The target is an ASCH domain-containing protein from an unclassified Rhodanobacter: MSTKSARIDYLAAALSAQFPARSVTRTFRMHTERPDSELEPGLFTVLGNGVADYPYEHSDYGPGLDAPAQTELGALRLIVTGQIKLAEGTEGAQVEAAEFDMLADLEAFANAAIGDDKLVTLRLLNARQSAQLDAPYGWIHTEWLLPLLEE

The starting binder is a nanobody, numbered sequentially rather than by an antibody scheme: QVQLAESGGGLVQAGGSLRLSCAASGRTSGLYSMGWFRQAPGKERDFVAGIKLSNGSTYYADSVKGRFTITRDNYKNTLYLQMDSLKPEDTAVYYCKGYILIDGGIRARRVWGQGTLVTVSS

Co-folded model of the target and the binder:
């Protein structure tokens, strides 16, 4: 089993444990392929999004920097999506509010990561929302970095 | 590089209070997060409370919520743990821990203090 895949699985399990009322999955699917039972309480999908290495992927290490033990063990880049379906006729602003609730849960998750060495380095890089384009459906797209904790 | 030194431990009766301090020295500019852990005899080291230094967000283990408060003096590079309503179950060696971002934030390193003993008598 890949160490990177195991780290992502760990994060997804921790997210599911913290928010048992929501659904959490490792496989993204379009909302038309998801049952309402997953969408109505809000569904998070946790995805790998590559790796980041520093100082350079293939060149050299800058002066005064310690060489990492293995460059392939650098930071994981991650995506966490949220998908939700509200009642038919729901206004876009109410969908937007539900999207902010999902983002707030992810922010609380990142704060709770302080207590877990496997997740403590987790950083939110950015977040985007549906811009009310699909009411009564909502979604968020968040990008994260999970740096390698040495020792 | 970074050294952490705890102080403030001691013997206290149940229901009492203590304040622990953790002084950070050395190359502290990379500190991202700090926290307190504790280890009771014969047990593993458990998380108690932590703080992100960038925004001041805090997080507490369920067992100490409402009783313990973590704070930091940004100018003194000192982390505090105010422990109120102490119980015999809080008896442990308390360790300060820091997390330091390196390599432009792609990697992190942890550092531990030496620990300070807290004994809560019934």
């Amino acid at each position: 089993m890949s160490t990177k895949s195991a780290r992502i699985d760990y994060l997804a399990a921790a997210l599911s444990a913290q928010f048992p009322a929501r659904s959490v999955t490792r496989t993204f699917r379009m909302h038309t392929e998801r049952p309402d039972s997953e969408l109505e309480p809000g569904l998070f999908t946790v995805l790998g999004n590559g790796v980041a290495d520093y100082p350079y992927e293939h060149s050299d290490y800058g002066p005064g920097l310690d060489a990492p033990a293995q460059t392939e063990l650098g930071a994981l880049r991650l995506i966490v999506t949220g998908q939700i379906k509200l009642a038919e006729g729901t206004e876009g602003a109410q969908v937007e509010a539900a999207e902010f609730d999902m983002l707030a849960d992810l922010e609380a998750f990142a704060n709770a990561a302080i207590g877990d060495d496997k997740l403590v380095t987790l950083r939110l890089l950015n977040a985007r929302q549906s811009a009310q384009l699909d009411a009564p459906y909502g979604w968020i797209h968040t990008e994260w970095l999970l740096p390698l904790l040495e020792e | 590089q970074v050294q952490l030194a705890e102080s403030g431990g001691g013997l206290v009766q149940a229901g009492g209070s203590l304040r622990l301090s953790c002084a950070a020295s050395g190359r502290t500019s990379g500190l991202y997060s700090m926290g307190w852990f504790r280890q009771a005899p014969g047990k593993e080291r458990d998380f108690v409370a932590g703080i992100k230094l960038s925004n001041g967000s805090t997080y507490y283990a369920d067992s100490v919520k409402g009783r313990f408060t973590i704070t930091r003096d940004n100018y003194k590079n000192t982390l505090y743990l105010q422990m109120d309503s102490l119980k015999p179950e809080d008896t442990a060696v308390y360790y300060c821990k820091g997390y330091i971002l390196i390599d432009g934030g792609i990697r992190a390193r942890r550092v531990w203090g030496q620990g300070t003993l807290v004994t809560v008598s019934s």

The site has two main parts. Around the target's Ala110 to Thr121, the binder's CDR2 and framework meet Ile114, while its Lys97, Tyr99 and Arg110 engage Asp117. Alongside, the binder's CDR3 pairs backbone to backbone with the target's Leu148 and Glu150 and reaches toward Tyr54. All structures and outcomes here are computed, and none has been tested in the laboratory. Each variant is built on, and compared with, the best design so far, called the working design.

## Variant 1

G50F/G104T is predicted to destabilize the complex severely. The binder's Gly50, in CDR2, and Gly104, in CDR3, originally graze the target's Ile114 and Tyr54, respectively. The variant cannot be placed reliably on the target. A phenyl ring may not fit beside Ile114, though neither change is tested alone.

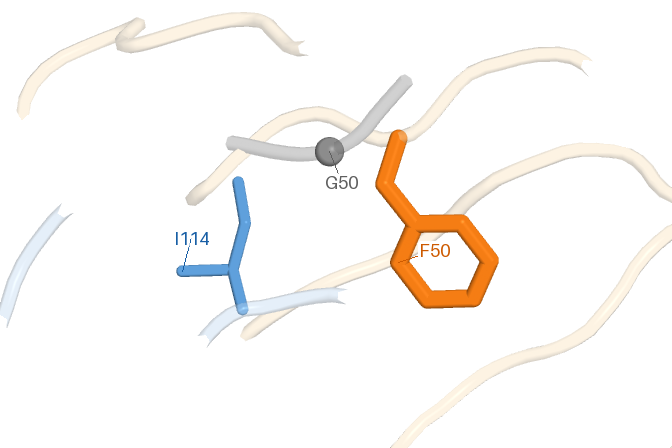
G50F near the target's Ile114, with the old side chain gray, the new one orange and target residues blue. Only one of the repeated predictions is pictured each time, with dashes for its possible hydrogen bonds; the discussion ignores those that don't recur across predictions.

## Variant 2

With S33M/A108L, predicted affinity decreases sharply, and no dependable binding mode emerges. The binder's Ser33, in CDR1, lies near the target's Ile114 and Val120, while Ala108 rests against Leu149 within the CDR3 backbone pairing. Either larger side chain could crowd the interface.

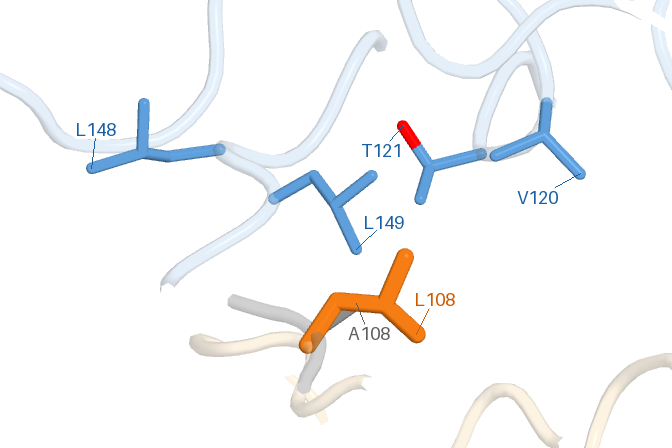
A108L laid onto the earlier pose, beside the target's Val120, Thr121, Leu148 and Leu149.

## Variant 3

Y59E/Y99N/D103N comes out far behind in the prediction, with its position on the target uncertain. The binder's Tyr59 had covered the target's Ala112 and Ile114, and Tyr99 had touched Val120 and Leu149 while hydrogen-bonding to Asp117. Losing both rings probably outweighs any benefit of neutralizing the binder's Asp103.

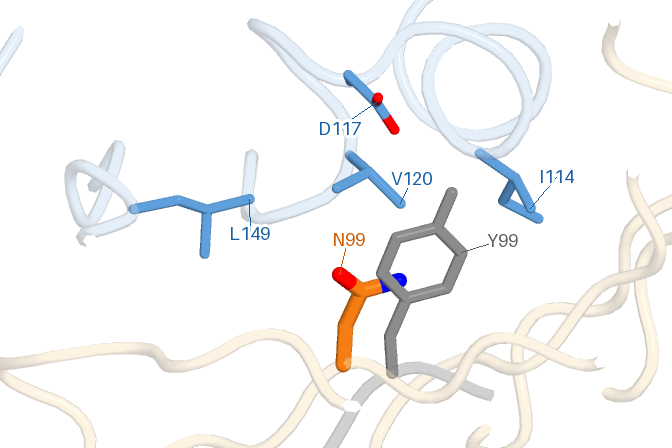
Y99N among the target's Ile114, Asp117, Val120 and Leu149.

## Variant 4

G104F/I106V is predicted to be neutral. The binder's Phe104 only brushes the target's Pro55. Val106 keeps isoleucine's contact with the target's Ala75 and its backbone bond to Leu148, trading Tyr54 for Ala52 and Asp53. A smaller hydrophobic residue seems acceptable here, but the working design is unchanged.

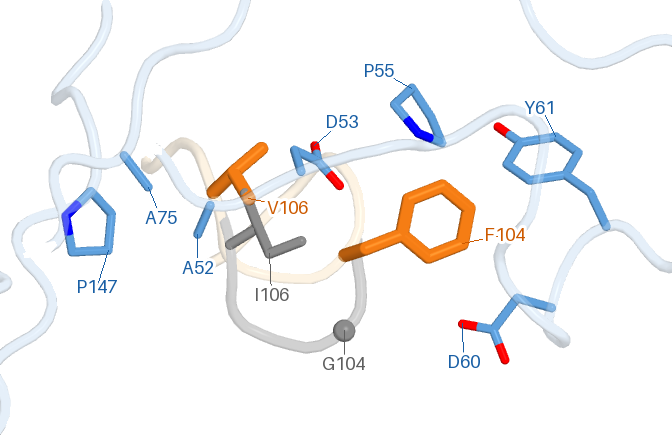
I106V and G104F near the target's Ala52, Asp53, Pro55 and Ala75.

## Variant 5

For D103G/I106L, predicted affinity increases. The binder's Asp103 had sat close to the target's Glu150, a like charge. Gly103 removes that charge and forms a backbone hydrogen bond to the target's Asp60. Leu106 retains the target's Tyr54 and Ala75 and adds Ala52, Asp53 and Leu145, while the binder's Ile102 gains contact with Tyr61. Less repulsion and fuller packing may both contribute. This becomes the working design.

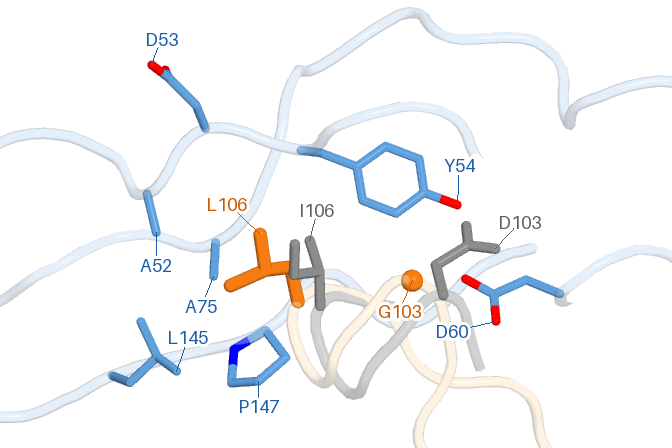
I106L and D103G with the target's Ala52, Tyr54, Asp60, Ala75 and Leu145.

## Variant 6

S33A/N55D is predicted to be beneficial and is carried forward. Neither Ala33 nor CDR2 position 55, before or after, touches the target consistently. Elsewhere, the binder's Arg107 gains contact with the target's Leu73, while Tyr59 and Tyr99 lose some packing. These contacts do not explain the gain.

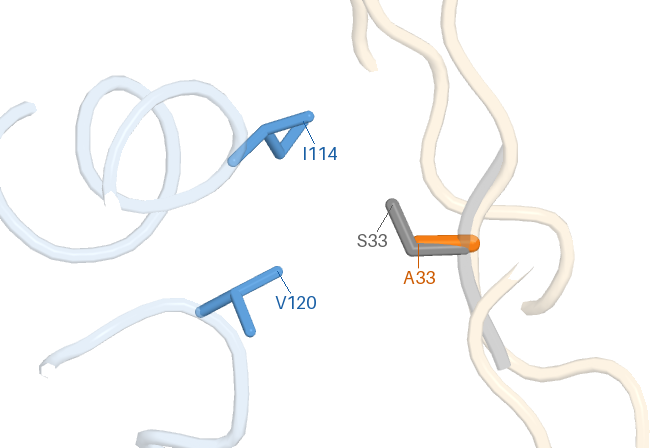
S33A near the target's Ile114 and Val120.

## Variant 7

G105R/A108T is predicted to be strongly deleterious, yielding no trustworthy model of the complex. The binder's Gly105 had skimmed the target's Leu145 and Pro147, where arginine may lack room. Branched threonine could also disturb the backbone pairing at binder position 108, now enlarged in two unfavorable variants.

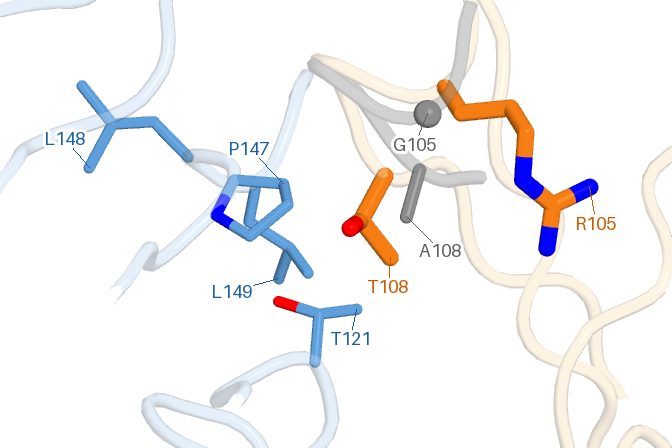
A108T and G105R beside the target's Thr121, Pro147, Leu148 and Leu149.

## Variant 8

K52R/Y59R/A108G is predicted to stabilize the complex and becomes the working design. The binder's Arg52 keeps lysine's hydrogen bond to the backbone of the target's Ala110 and adds one to Asn111. Arg59 covers the target's Ala112 and Ile114 as tyrosine did, and also bonds to the Ala112 backbone. Arginine suits such a surface, combining a long aliphatic stem with a hydrogen-donating tip.

Gly108 gives up contact with the target's Leu149 but preserves the backbone pairing. The binder's Phe37 and Tyr99 now reach the target's Gly115, while Thr58 loses its backbone bond to Asn111. The credit belongs to the three changes together.

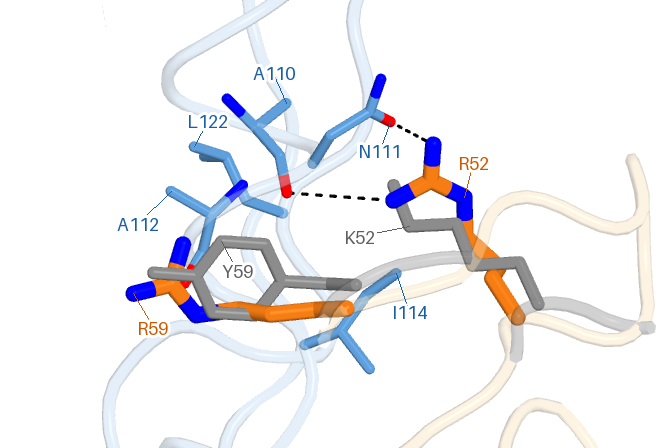
Y59R and K52R against the target's Ala110, Asn111, Ala112 and Ile114.

## Variant 9

R59Y/L106Y/R109K leaves predicted affinity about level and is not adopted. The binder's Tyr59 spreads over the target's Asn111, Ala112, Ile114 and Gly115 without arginine's hydrogen bond. Tyr106 occupies leucine's patch and keeps its backbone bond, which in the working design now goes to the target's Ala75. Lys109 touches the target's Glu150 but loses the salt bridge. Broader packing may offset the lost polar contacts.

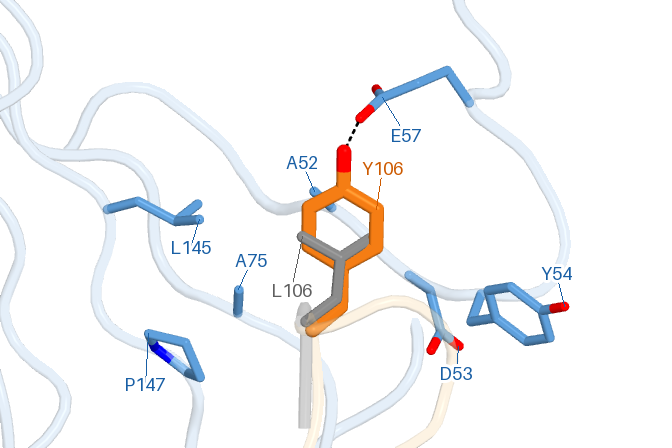
L106Y among the target's Ala52, Asp53, Tyr54, Ala75 and Leu145.

## Variant 10

R59Y/R109K is predicted to be neutral, so the working design stands. The binder again loses hydrogen bonds from positions 52 and 59 and the salt bridge from 109, while Thr58 regains its bond to the target's Asn111. Comparison with variant 9 suggests that leucine and tyrosine serve about equally at binder position 106.

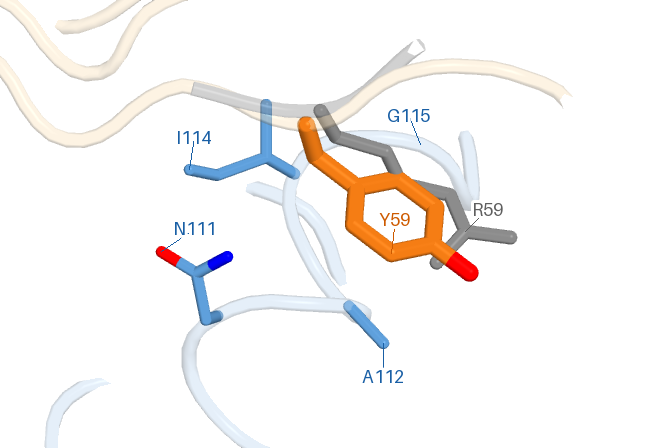
R59Y beside the target's Asn111, Ala112, Ile114 and Gly115.

## Variant 11

R59Y/I100V comes out even in the prediction and is set aside. The binder's Tyr59 again lies over the target's Ala112, Ile114 and Gly115, and neither residue at CDR3 position 100 makes lasting contact. Tyrosine thus looks about as good as arginine at 59, so Y59R may have contributed little to variant 8.

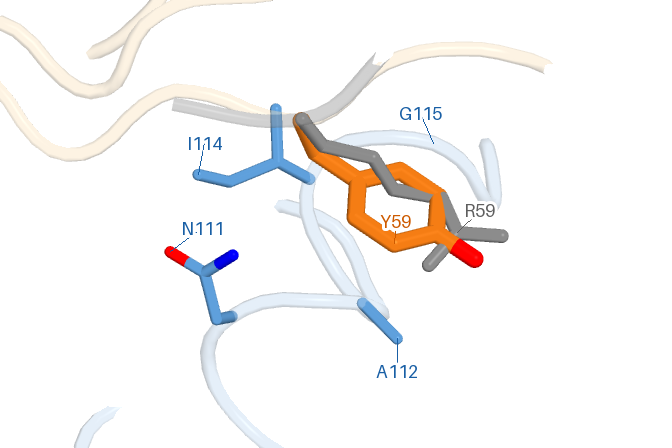
R59Y with the target's Asn111, Ala112, Ile114 and Gly115.

## Variant 12

With L106K/R110I, predicted affinity decreases. The binder's Lys106 keeps the backbone bond but loses leucine's contacts with the target's Ala52, Tyr54 and Leu145. Ile110 still touches the target's Asp117 and Leu149, yet cannot supply arginine's salt bridge to Asp117 or its bond to the Glu150 backbone. Charge added at a largely nonpolar patch and removed from an acidic one could both be costly.

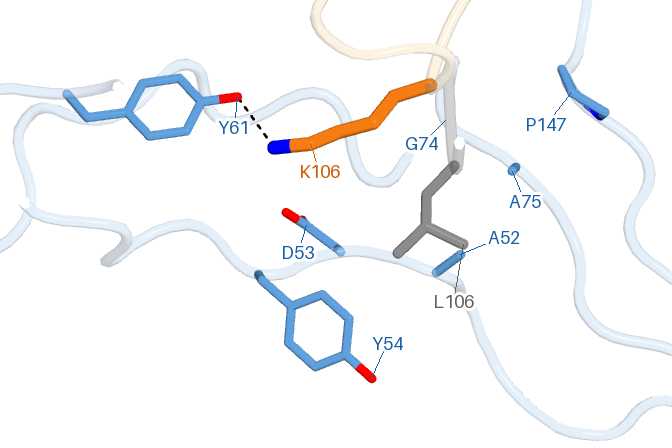
L106K near the target's Ala52, Asp53, Tyr54 and Ala75.

## Variant 13

S57T/K97R is predicted to destabilize the complex, although both changes are conservative. The binder's Ser57, in CDR2, hydrogen-bonds to the target's Asn111, whereas Thr57 merely rests against Asn111 and Ile114. Arg97 preserves the salt bridge to the target's Asp117, but nearby Tyr99 loses its bond to the Gly115 backbone. The missing hydrogen bonds may account for the decline.

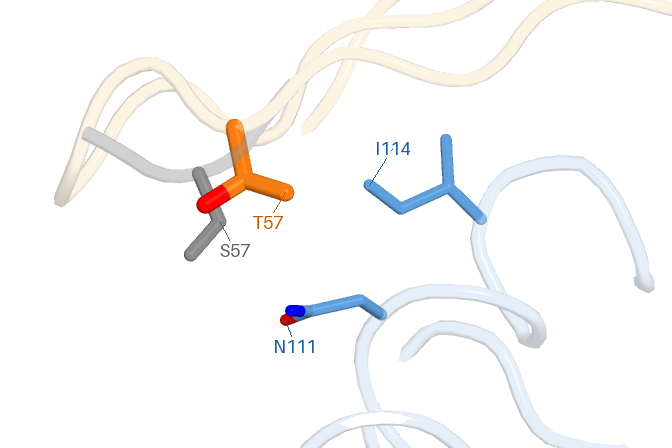
S57T next to the target's Asn111 and Ile114.

## Variant 14

R52H/R109Y falls far behind in the prediction. The binder's His52 touches the target's Asn111 and Ile114 but makes neither of arginine's hydrogen bonds, perhaps because it is too short. Tyr109 replaces the salt bridge to the target's Glu150 with glancing contact. Since variants 9 and 10 tolerate losing that bridge, position 52 is the likelier cause, though tyrosine may bring its own penalty.

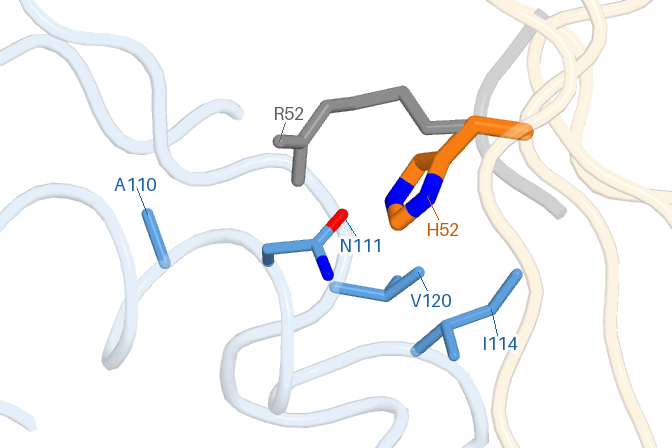
R52H facing the target's Ala110, Asn111, Ile114 and Val120.

## Variant 15

Y99T/L106Q/R107E is predicted to be highly deleterious, and the binder shifts on the target. Of tyrosine's many contacts, the binder's Thr99 retains only the target's Leu149, and Gln106 disengages. Glu107 leaves the target's Leu73 for Leu148, Leu149 and the like-charged Glu150. Loss of two hydrophobic anchors plausibly drives the movement.

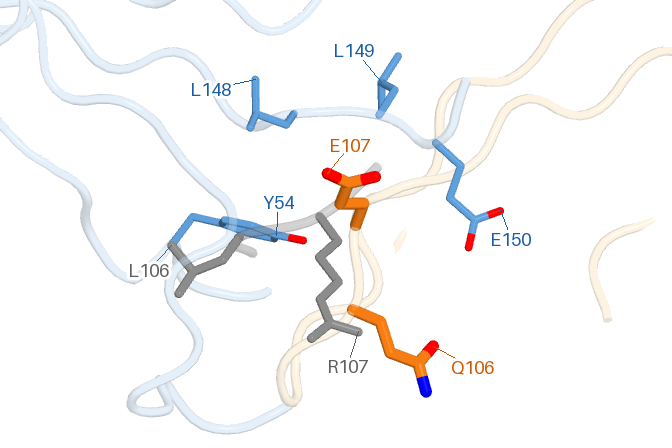
R107E and L106Q near the target's Tyr54, Leu148, Leu149 and Glu150, with the old binder laid onto the new pose.

## Variant 16

For S57R/T58E/R107G, predicted affinity drops steeply. The binder's Arg57 touches the target's Asn111 without serine's hydrogen bond, and Glu58, like threonine, only skirts Ile114. Gly107 loses contact with the target's Leu73, and neighboring Leu106 leaves Leu145. The interface appears to loosen in both CDR2 and CDR3.

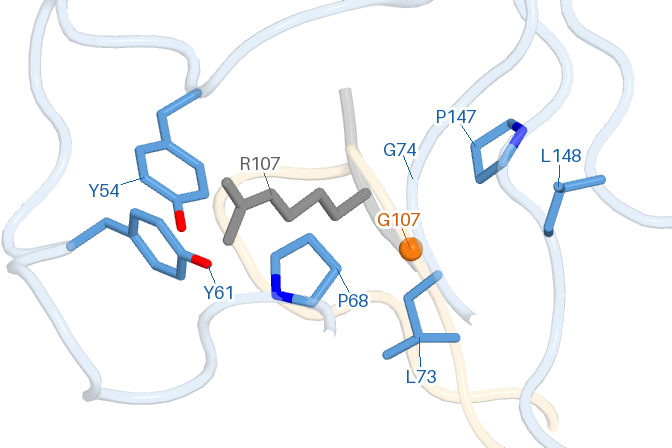
R107G near the target's Leu73, Gly74, Pro147 and Leu148.

## What the predictions favor

The best design is variant 8, which carries S33A/K52R/N55D/Y59R/D103G/I106L/A108G and is predicted to bind far better than the start, with a confidently modelled interface: QVQLAESGGGLVQAGGSLRLSCAASGRTSGLYAMGWFRQAPGKERDFVAGIRLSDGSTRYADSVKGRFTITRDNYKNTLYLQMDSLKPEDTAVYYCKGYILIGGGLRGRRVWGQGTLVTVSS

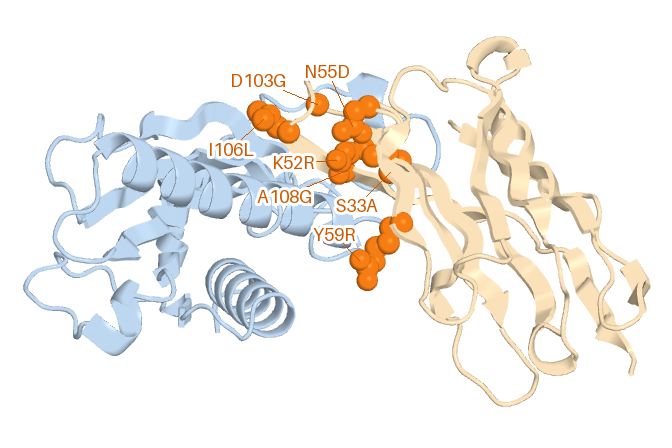
The final complex, with the target pale blue, the binder pale orange and side chains that differ from the start as orange spheres.

Because changes were always combined, preferences at single positions are inferences. Around the target's Ala110 to Gly115, the predictions favor a long hydrogen-bond donor at binder position 52, serine at 57, and arginine or tyrosine at 59, with framework Phe37 and Phe47 in support. The target's Asp117 is best met by the binder's Lys97, Arg110 and Tyr99, whose ring also covers Val120 and Leu149.

Along the target's Leu148 to Glu150, the predictions favor glycine or alanine at binder position 108 for backbone pairing, flanked by Arg107 and a basic residue at 109. Binder position 106 needs a hydrophobic or aromatic side chain for the patch around the target's Ala52, Tyr54 and Leu145. The things to avoid are polar replacements at binder positions 99 and 106, acidic residues near the target's Glu150 and, more tentatively, added bulk at binder positions 33, 50, 105 and 108.